User: The target is the antitoxin Xre-like helix-turn-helix domain-containing protein from Pseudomonas.

Target sequence: MATLATVRPARDLSKEQGVTGLRAALNILDKWQASSEQACRILRISRSTYTRARQRDPAWSVGLDTDQLQRISMVLNIHAALRLLFDNPDNVYGFPAMANHNAFFNGRAPLEIMAQGDMISLYETYRRIDALRGAQW

Starting binder sequence: MKRYTEEDEDAIAEEFGGDVRADLDRLAALARDPDQRDAIIDTLVELAREDGEDFRPLLRFVLSFLRRF

Here is the predicted structure of the unmutated complex.
């Protein structure tokens, strides 16, 4: 059998993949110490979706729109960027909750900015964290 | 930061099964740079091993949105 006999296009996303992403993002947000309210604002999900995803029922699924999927992806990418930035897990998971005096954060924690709920705030938080790799000293 | 060699990718594919090697090749092609690629692999491995996430669907999820940033 050829290794490419069944190949899904990269743009196709099953409900299984979306729910897996959602659960992973919620786990990351818990480790960042985001409240349930902050998590729901960051991912633009209902409280019901938040609760059901966390139960990890393998039979449960949900349809997520493109905006929600992009927010989930941003949380995963921010986490990956933090792992590049810090070797110590306490710093990887603690950085989003720490007040940050960079002009963009202006004394607020990155998590507070992310929880404003708009995609621009989430994206800019990613950009600023990713940029720290080149400016770290 | 961990660098992921072909041997590491083979071990990951053995552990998580399926067409993981093909998806890792796609990640290498789509990532902005090798640091991002390795960080994503390391993150997904941690999520799978430590938090019980499903590696294969998560990797495919990441691939679907990688170029959107």
């Amino acid at each position: 059998m050829a290794t490419l006999a069944t190949v899904r296009p990269a743009r196709d996303l099953s409900k299984e993949q979306g729910v897996t992403g959602l659960r992973a993002a919620l786990n990351i947000l818990d480790k960042w110490q985001a409240s349930s309210e902050q998590a729901c604002r960051i991912l633009r999900i209902s409280r019901s979706t938040y609760t059901r995803a966390r139960q990890r029922d393998p039979a449960w699924s949900v349809g997520l729109d493109t905006d929600q999927l992009q927010r989930i992806s941003m949380v995963l990418n921010i986490h990956a960027a933090l792992r590049l930035l810090f070797d110590n897990p306490d710093n990887v998971y603690g950085f989003p909750a720490m007040a940050n005096h960079n002009a963009f954060f202006n004394g607020r924690a990155p998590l507070e900015i992310m929880a404003q709920g708009d995609m621009i705030s989430l994206y800019e938080t990613y950009r600023r964290i990713d940029a720290l790799r080149g400016a770290q000293w | 930061m961990k660098r992921y060699t072909e041997e590491d990718e083979d071990a990951i594919a053995e552990e998580f099964g399926g067409d993981v090697r093909a998806d890792l090749d796609r990640l290498a092609a789509l990532a902005r740079d090798p640091d991002q690629r390795d960080a994503i692999i390391d993150t997904l491995v941690e999520l799978a091993r430590e938090d019980g996430e499903d590696f294969r669907p998560l990797l495919r999820f990441v691939l679907s949105f990688l170029r959107r940033f």

All structures and binding effects discussed here come from prediction, not measurement.

The first step changes the binder with P57->A, R60->N and S64->L. In helix 4, P57 rests on target Q17 and T20, R60 lies near the like-charged target R8, and S64 grazes target A10 and L13. What happens?

Expert: Predicted binding is greatly reduced. The variant has no reliable placement, so its contacts cannot identify a cause. The starting design remains the current lead.

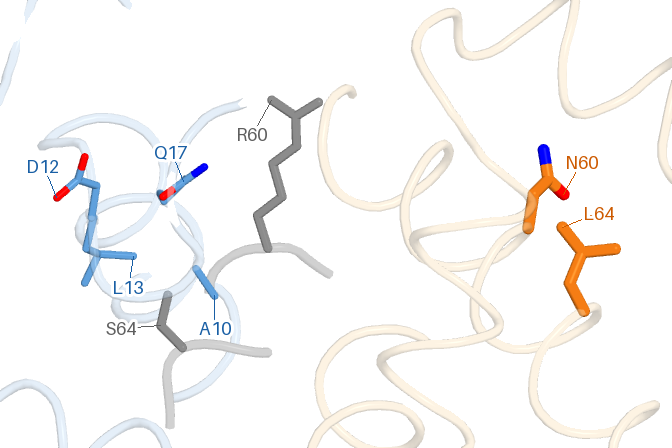
Binder R60->N and S64->L, overlaid on the earlier pose near target A10, D12, L13 and Q17, with old side chains gray, new ones orange and target residues blue. In every panel, a dashed line is a polar contact in that particular model; some don't hold up in repeat predictions, and the text doesn't count them.

User: What about R26->E, P57->A and F65->M? R26 has no steady contact, P57 is as before, and F65 in helix 4 covers target L13, L69, Q70 and S73.

Expert: Predicted affinity rises, and this becomes the current lead. E26 stays off the interface, A57 keeps target T20, and M65 keeps target L69 and S73. Flexible methionine may fit more easily than a rigid ring, though no change is isolated.

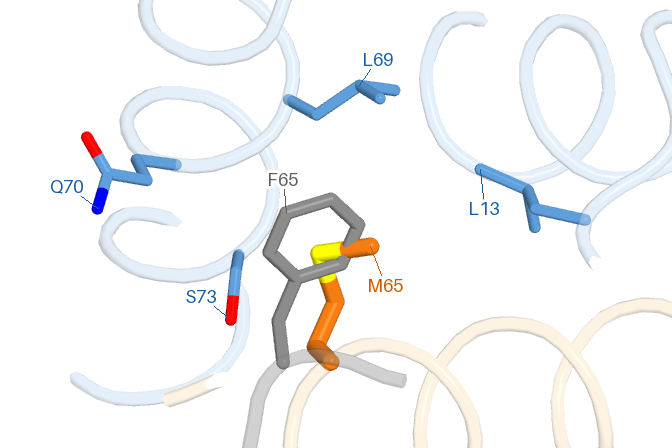
Binder F65->M beside target L13, L69, Q70 and S73.

User: Next come D23->G and F69->D. D23 in helix 2 has no lasting contact, and the terminal F69 leans on target Q70.

Expert: This is a much poorer predicted binder. Neither new residue holds a contact, and binder R32 loses its salt bridge to target D130. Glycine may loosen the helix, while aspartate cannot replace the ring's packing.

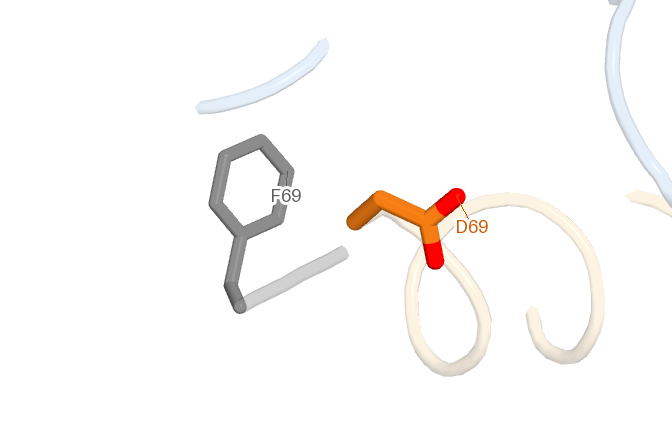
Binder F69->D, with the old binder overlaid on the new pose and no target residue near enough to draw.

User: And D42->E, E46->K and L47->K in helix 3? Both acids pair with target R83, E46 also hydrogen-bonds to target H79 and Y93, and L47 sits against target I28.

Expert: Predicted affinity falls steeply, with no dependable pose. Plausibly K46 repels the arginine, and K47 puts charge on a nonpolar patch.

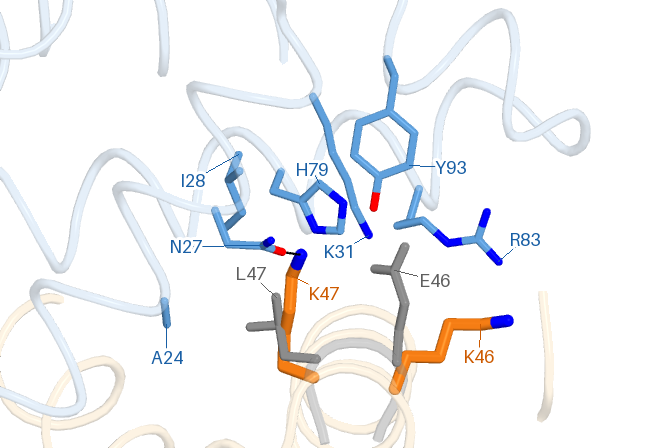
Binder L47->K and E46->K near target I28, K31, H79, R83 and Y93.

User: How do D42->R and T43->W fare? D42 has that salt bridge to target R83, and neighboring T43 touches target H79.

Expert: The pair is computed to be strongly unfavorable. W43 reaches target L76 and A80 and hydrogen-bonds to H79, but the binder shifts. R42 only brushes target L84, and salt bridges to target R83, D130 and R133 disappear. Tryptophan's bulk or the reversed charge could be displacing the helix.

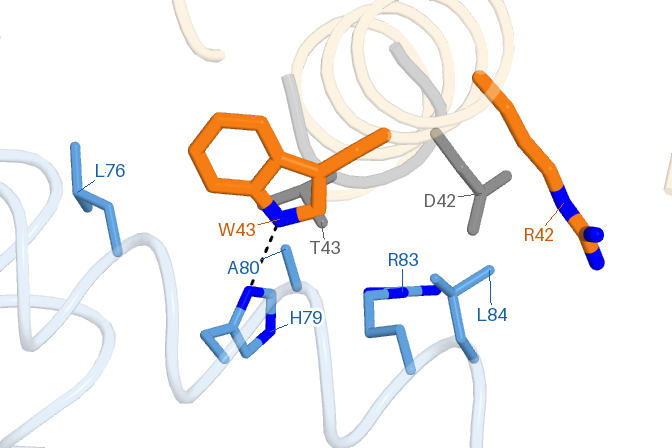
Binder T43->W and D42->R among target L76, H79, A80, R83 and L84.

User: Suppose D42->E comes with R68->Y. D42 pairs with target R83, and R68, at the end of helix 4, hydrogen-bonds to target T66.

Expert: Predicted binding is reduced, so the current lead stays. E42 keeps the salt bridge, and Y68 trades the hydrogen bond for packing against target R8, P9, A10 and T66. These contacts do not readily explain the decline.

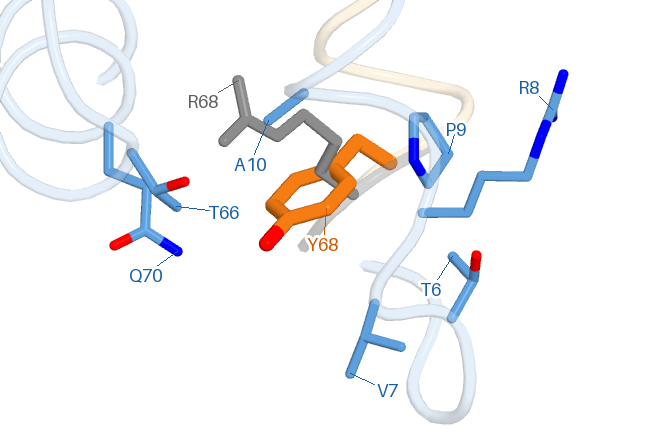
Binder R68->Y near target R8, P9, A10 and T66.

User: What of R32->Y, D33->S and D35->L? Loop residue R32 pairs with target D130 but lies near target R133. D33 and D35 both pair with R133, and D35, in helix 3, also touches target L84.

Expert: Predicted binding is essentially unchanged, and the changes are not kept. Y32 hydrogen-bonds to target R133, S33 makes no steady contact, and L35 retains target L84. The salt bridges seem replaceable, perhaps because solvent screens them and a repulsion leaves with them.

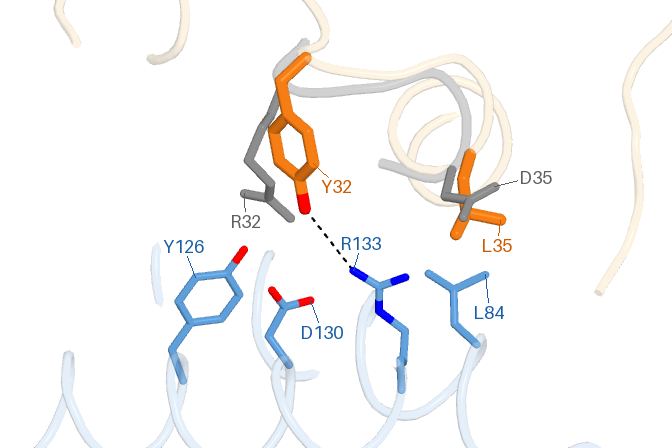
Binder R32->Y and D35->L beside target L84, Y126, D130 and R133.

User: This step has A11->E, P34->D and A57->P. The first two positions make no regular contact, and A57 touches target T20.

Expert: Predicted affinity holds about level, so the current lead stands. E11 and D34 stay clear of the target, while P57 meets target E16 and T20. Position 57 apparently accepts either residue.

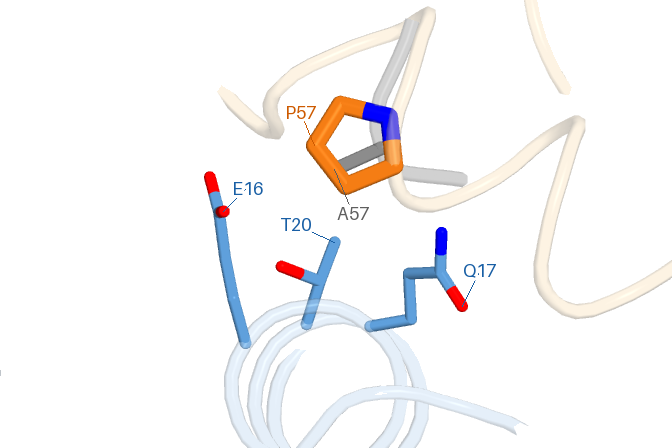
Binder A57->P beside target E16, Q17 and T20.

User: Now D33->K, D35->K and M65->W. The aspartates pair with target R133, D35 also touches target L84, and M65 lies on target L69 and S73.

Expert: The result is a far poorer predicted binder. The pose moves, with W65 against target S73, M74, N77, Y123 and Y126. K35 keeps target L84 and K33 skims target G134. Neutral replacements for the acids are tolerated, so repulsion from target R133 or tryptophan's size is the likelier problem.

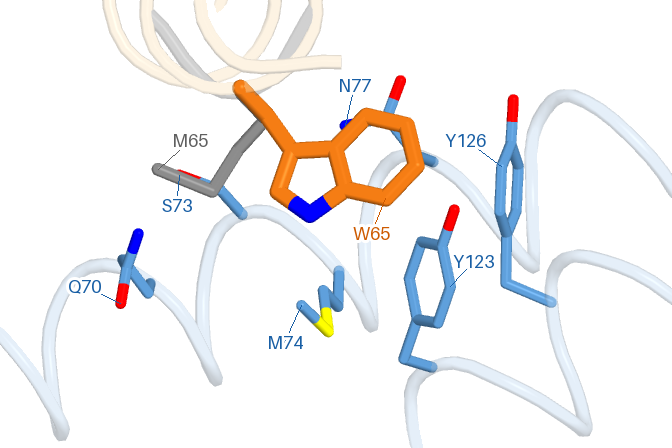
Binder M65->W near target S73, M74, N77, Y123 and Y126, with the old binder overlaid on the new pose.

User: What follows from D19->E, A39->G and D42->A? D19 has no steady partner. In helix 3, A39 touches target A80 and D42 pairs with target R83.

Expert: Predicted binding is improved, making this the current lead. E19 remains off the interface, G39 just grazes target A80 and L84, and A42 packs against target R83. Binder E46 gains packing with target Y93. Smaller residues may let the helix settle better, though the credit cannot be divided.

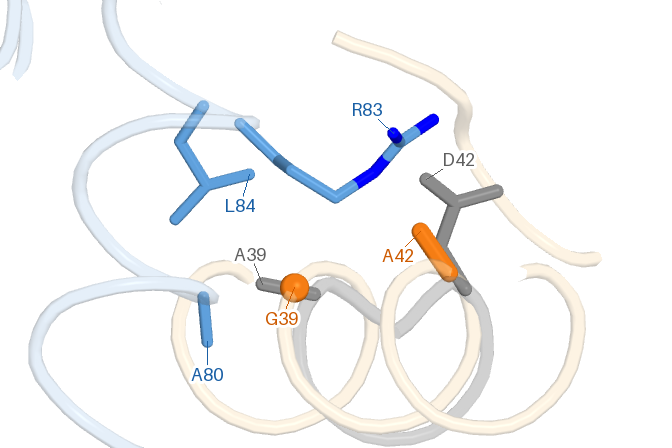
Binder A39->G and D42->A facing target A80, R83 and L84.

User: How about L47->Y and V62->T? L47 rests on target I28, and V62 in helix 4 lightly contacts target L76.

Expert: Predicted affinity drops sharply. Y47 spans target N27 and I28, and T62 has no stable contact. Binder D51 gains hydrogen bonds but loses its salt bridge to target K31. The ring may crowd this region, or polar threonine may weaken the binder's own packing.

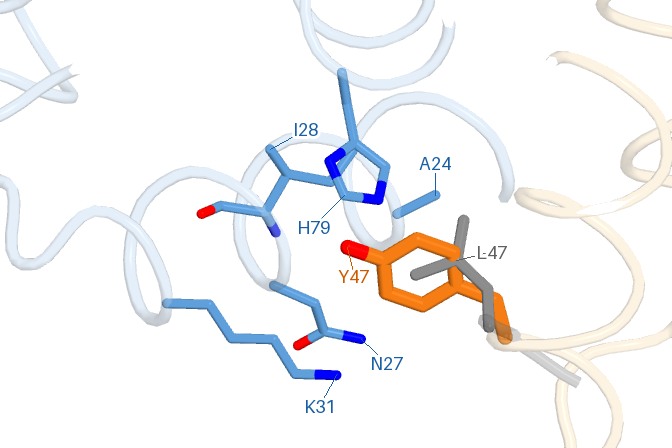
Binder L47->Y near target A24, N27, I28, K31 and H79.

User: Then G39->F and L58->F? G39 sits by target A80 and L84, and L58 in helix 4 lies against target T20 and A24.

Expert: Together they are computed to be highly unfavorable, and no trustworthy pose emerges. Both positions face the target's helices closely, probably leaving little room for rings.

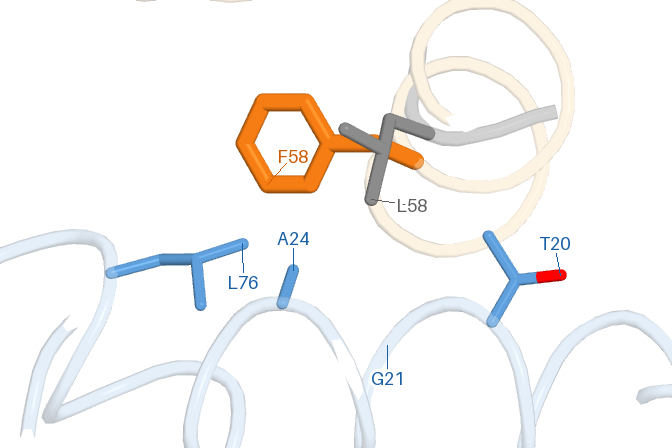
Binder L58->F, overlaid on the earlier pose near target T20, G21, A24 and L76.

User: Consider G18->P and E53->I. Binder G18 in helix 2 has no steady contact. Loop residue E53 hydrogen-bonds to target N27 and pairs with target R56.

Expert: This is a better predicted binder and becomes the current lead. I53 packs against target R23 and A24, while binder D51 takes over the hydrogen bond to target N27. P18 stays off the interface. Nonpolar cover may be worth more than the salt bridge, although proline could also help by stiffening the binder.

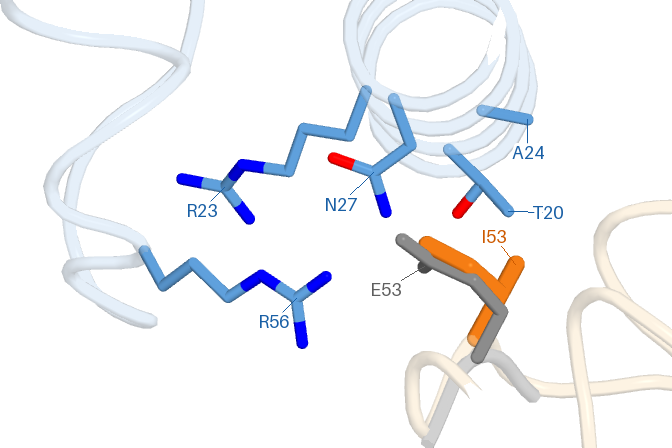
Binder E53->I among target T20, R23, A24, N27 and R56.

User: What if L58->F is paired with R68->A? L58 contacts target T20 and A24, and R68 hydrogen-bonds to target T66.

Expert: Predicted binding is much reduced. F58 keeps target A24 but swaps T20 for L76, and A68 loses the hydrogen bond, only skimming target T6, V7 and R8. Both F58 variants fare badly, hinting at a poor fit, though neither isolates it.

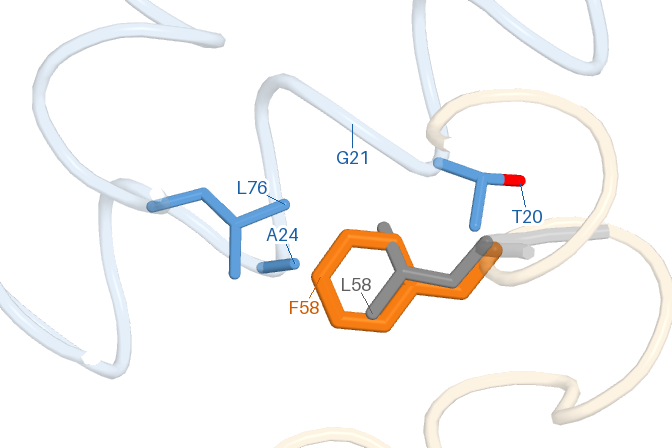
Binder L58->F near target T20, G21, A24 and L76.

User: And L47->I, I53->M and L58->R? L47 touches target I28, I53 touches target R23 and A24, and L58 touches target T20 and A24.

Expert: Predicted affinity falls a long way, and the binder's placement is uncertain. Burying a charge at 58 is a plausible cause, but isoleucine's different branching at 47 could matter too.

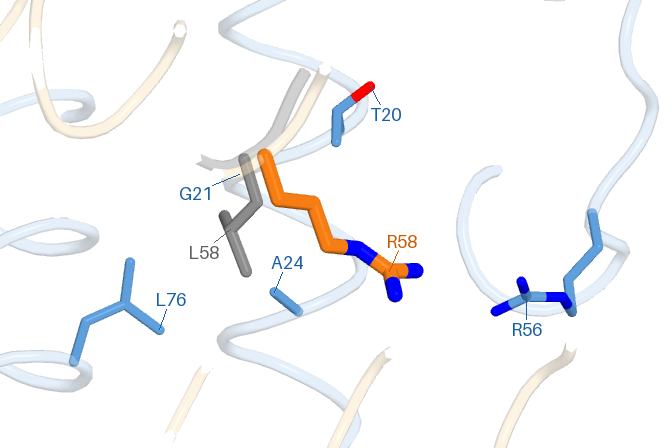
Binder L58->R near target T20, G21, A24, R56 and L76.

User: Next are R32->I, T43->W and V62->Y. R32 bonds to target Y126 and D130, T43 hydrogen-bonds to target H79 and the A80 backbone, and V62 brushes target L76.

Expert: The set is computed to be very unfavorable. I32 loses contact. W43 packs against target I28, L76, H79 and R83 without threonine's hydrogen bonds, and Y62 meets target L76 and bonds to N77. Binder M1 loses target L84 and D87. The large rings may prop the interface apart.

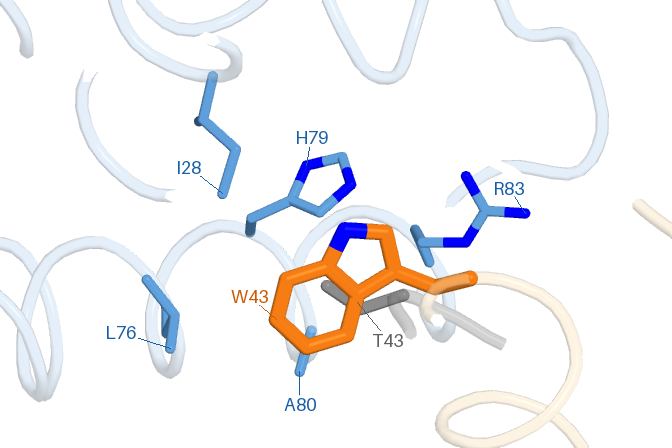
Binder T43->W among target I28, L76, H79, A80 and R83.

User: What about E46->T, I53->M and R68->Q? E46 pairs with target K31 and R83 and bonds to Y93, I53 covers target R23 and A24, and R68 bonds to target T66.

Expert: Predicted binding is about unchanged, so the current lead is retained. T46 hydrogen-bonds to target R83, M53 adds target T20 to the same patch, and Q68 touches target A10. Neither the salt bridges at 46 nor the hydrogen bond at 68 appears essential, unless methionine compensates.

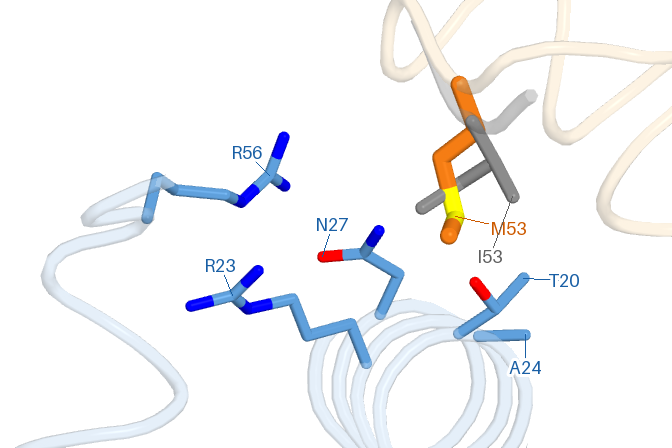
Binder I53->M beside target T20, R23, A24, N27 and R56.

User: Which design is best overall, and what does this target want?

Expert: The best carries G18->P, D19->E, R26->E, A39->G, D42->A, E53->I, P57->A and F65->M. It is a far better predicted binder than the start, with a confidently modelled interface.

Final binder sequence: MKRYTEEDEDAIAEEFGPEVRADLDELAALARDPDQRDGIIATLVELAREDGIDFRALLRFVLSMLRRF

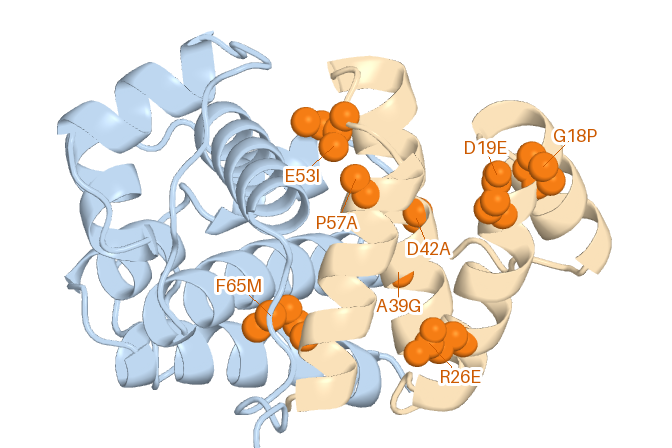
The final complex, with the target pale blue, the binder pale orange and side chains that differ from the start as orange spheres.

The predictions favor a close, largely nonpolar fit along binder helices 3 and 4, with the caution that every step combines changes. They favor leucine at 47 against target I28, leucine at 58 against target T20 and A24, and isoleucine or methionine at 53 over target R23 and A24. Binder F61, never varied, fills a patch including target L13, G18, G21, I72 and L76, with M65 alongside on target L69 and S73.

Facing target H79, A80 and R83, they favor small residues at 39 and 42 and a hydrogen-bonding threonine at 43. Binder E46, E50 and D51 complement target K31, and E46 also meets target R83, though several of the interface's salt bridges appear replaceable.

They disfavor variants with added positive charge at 33, 35, 42, 46, 47 or 58, aromatic rings at 39, 43, 47, 58 or 62, or tryptophan at 65. Extra contacts from a bulky side chain repeatedly accompany poorer predicted binding.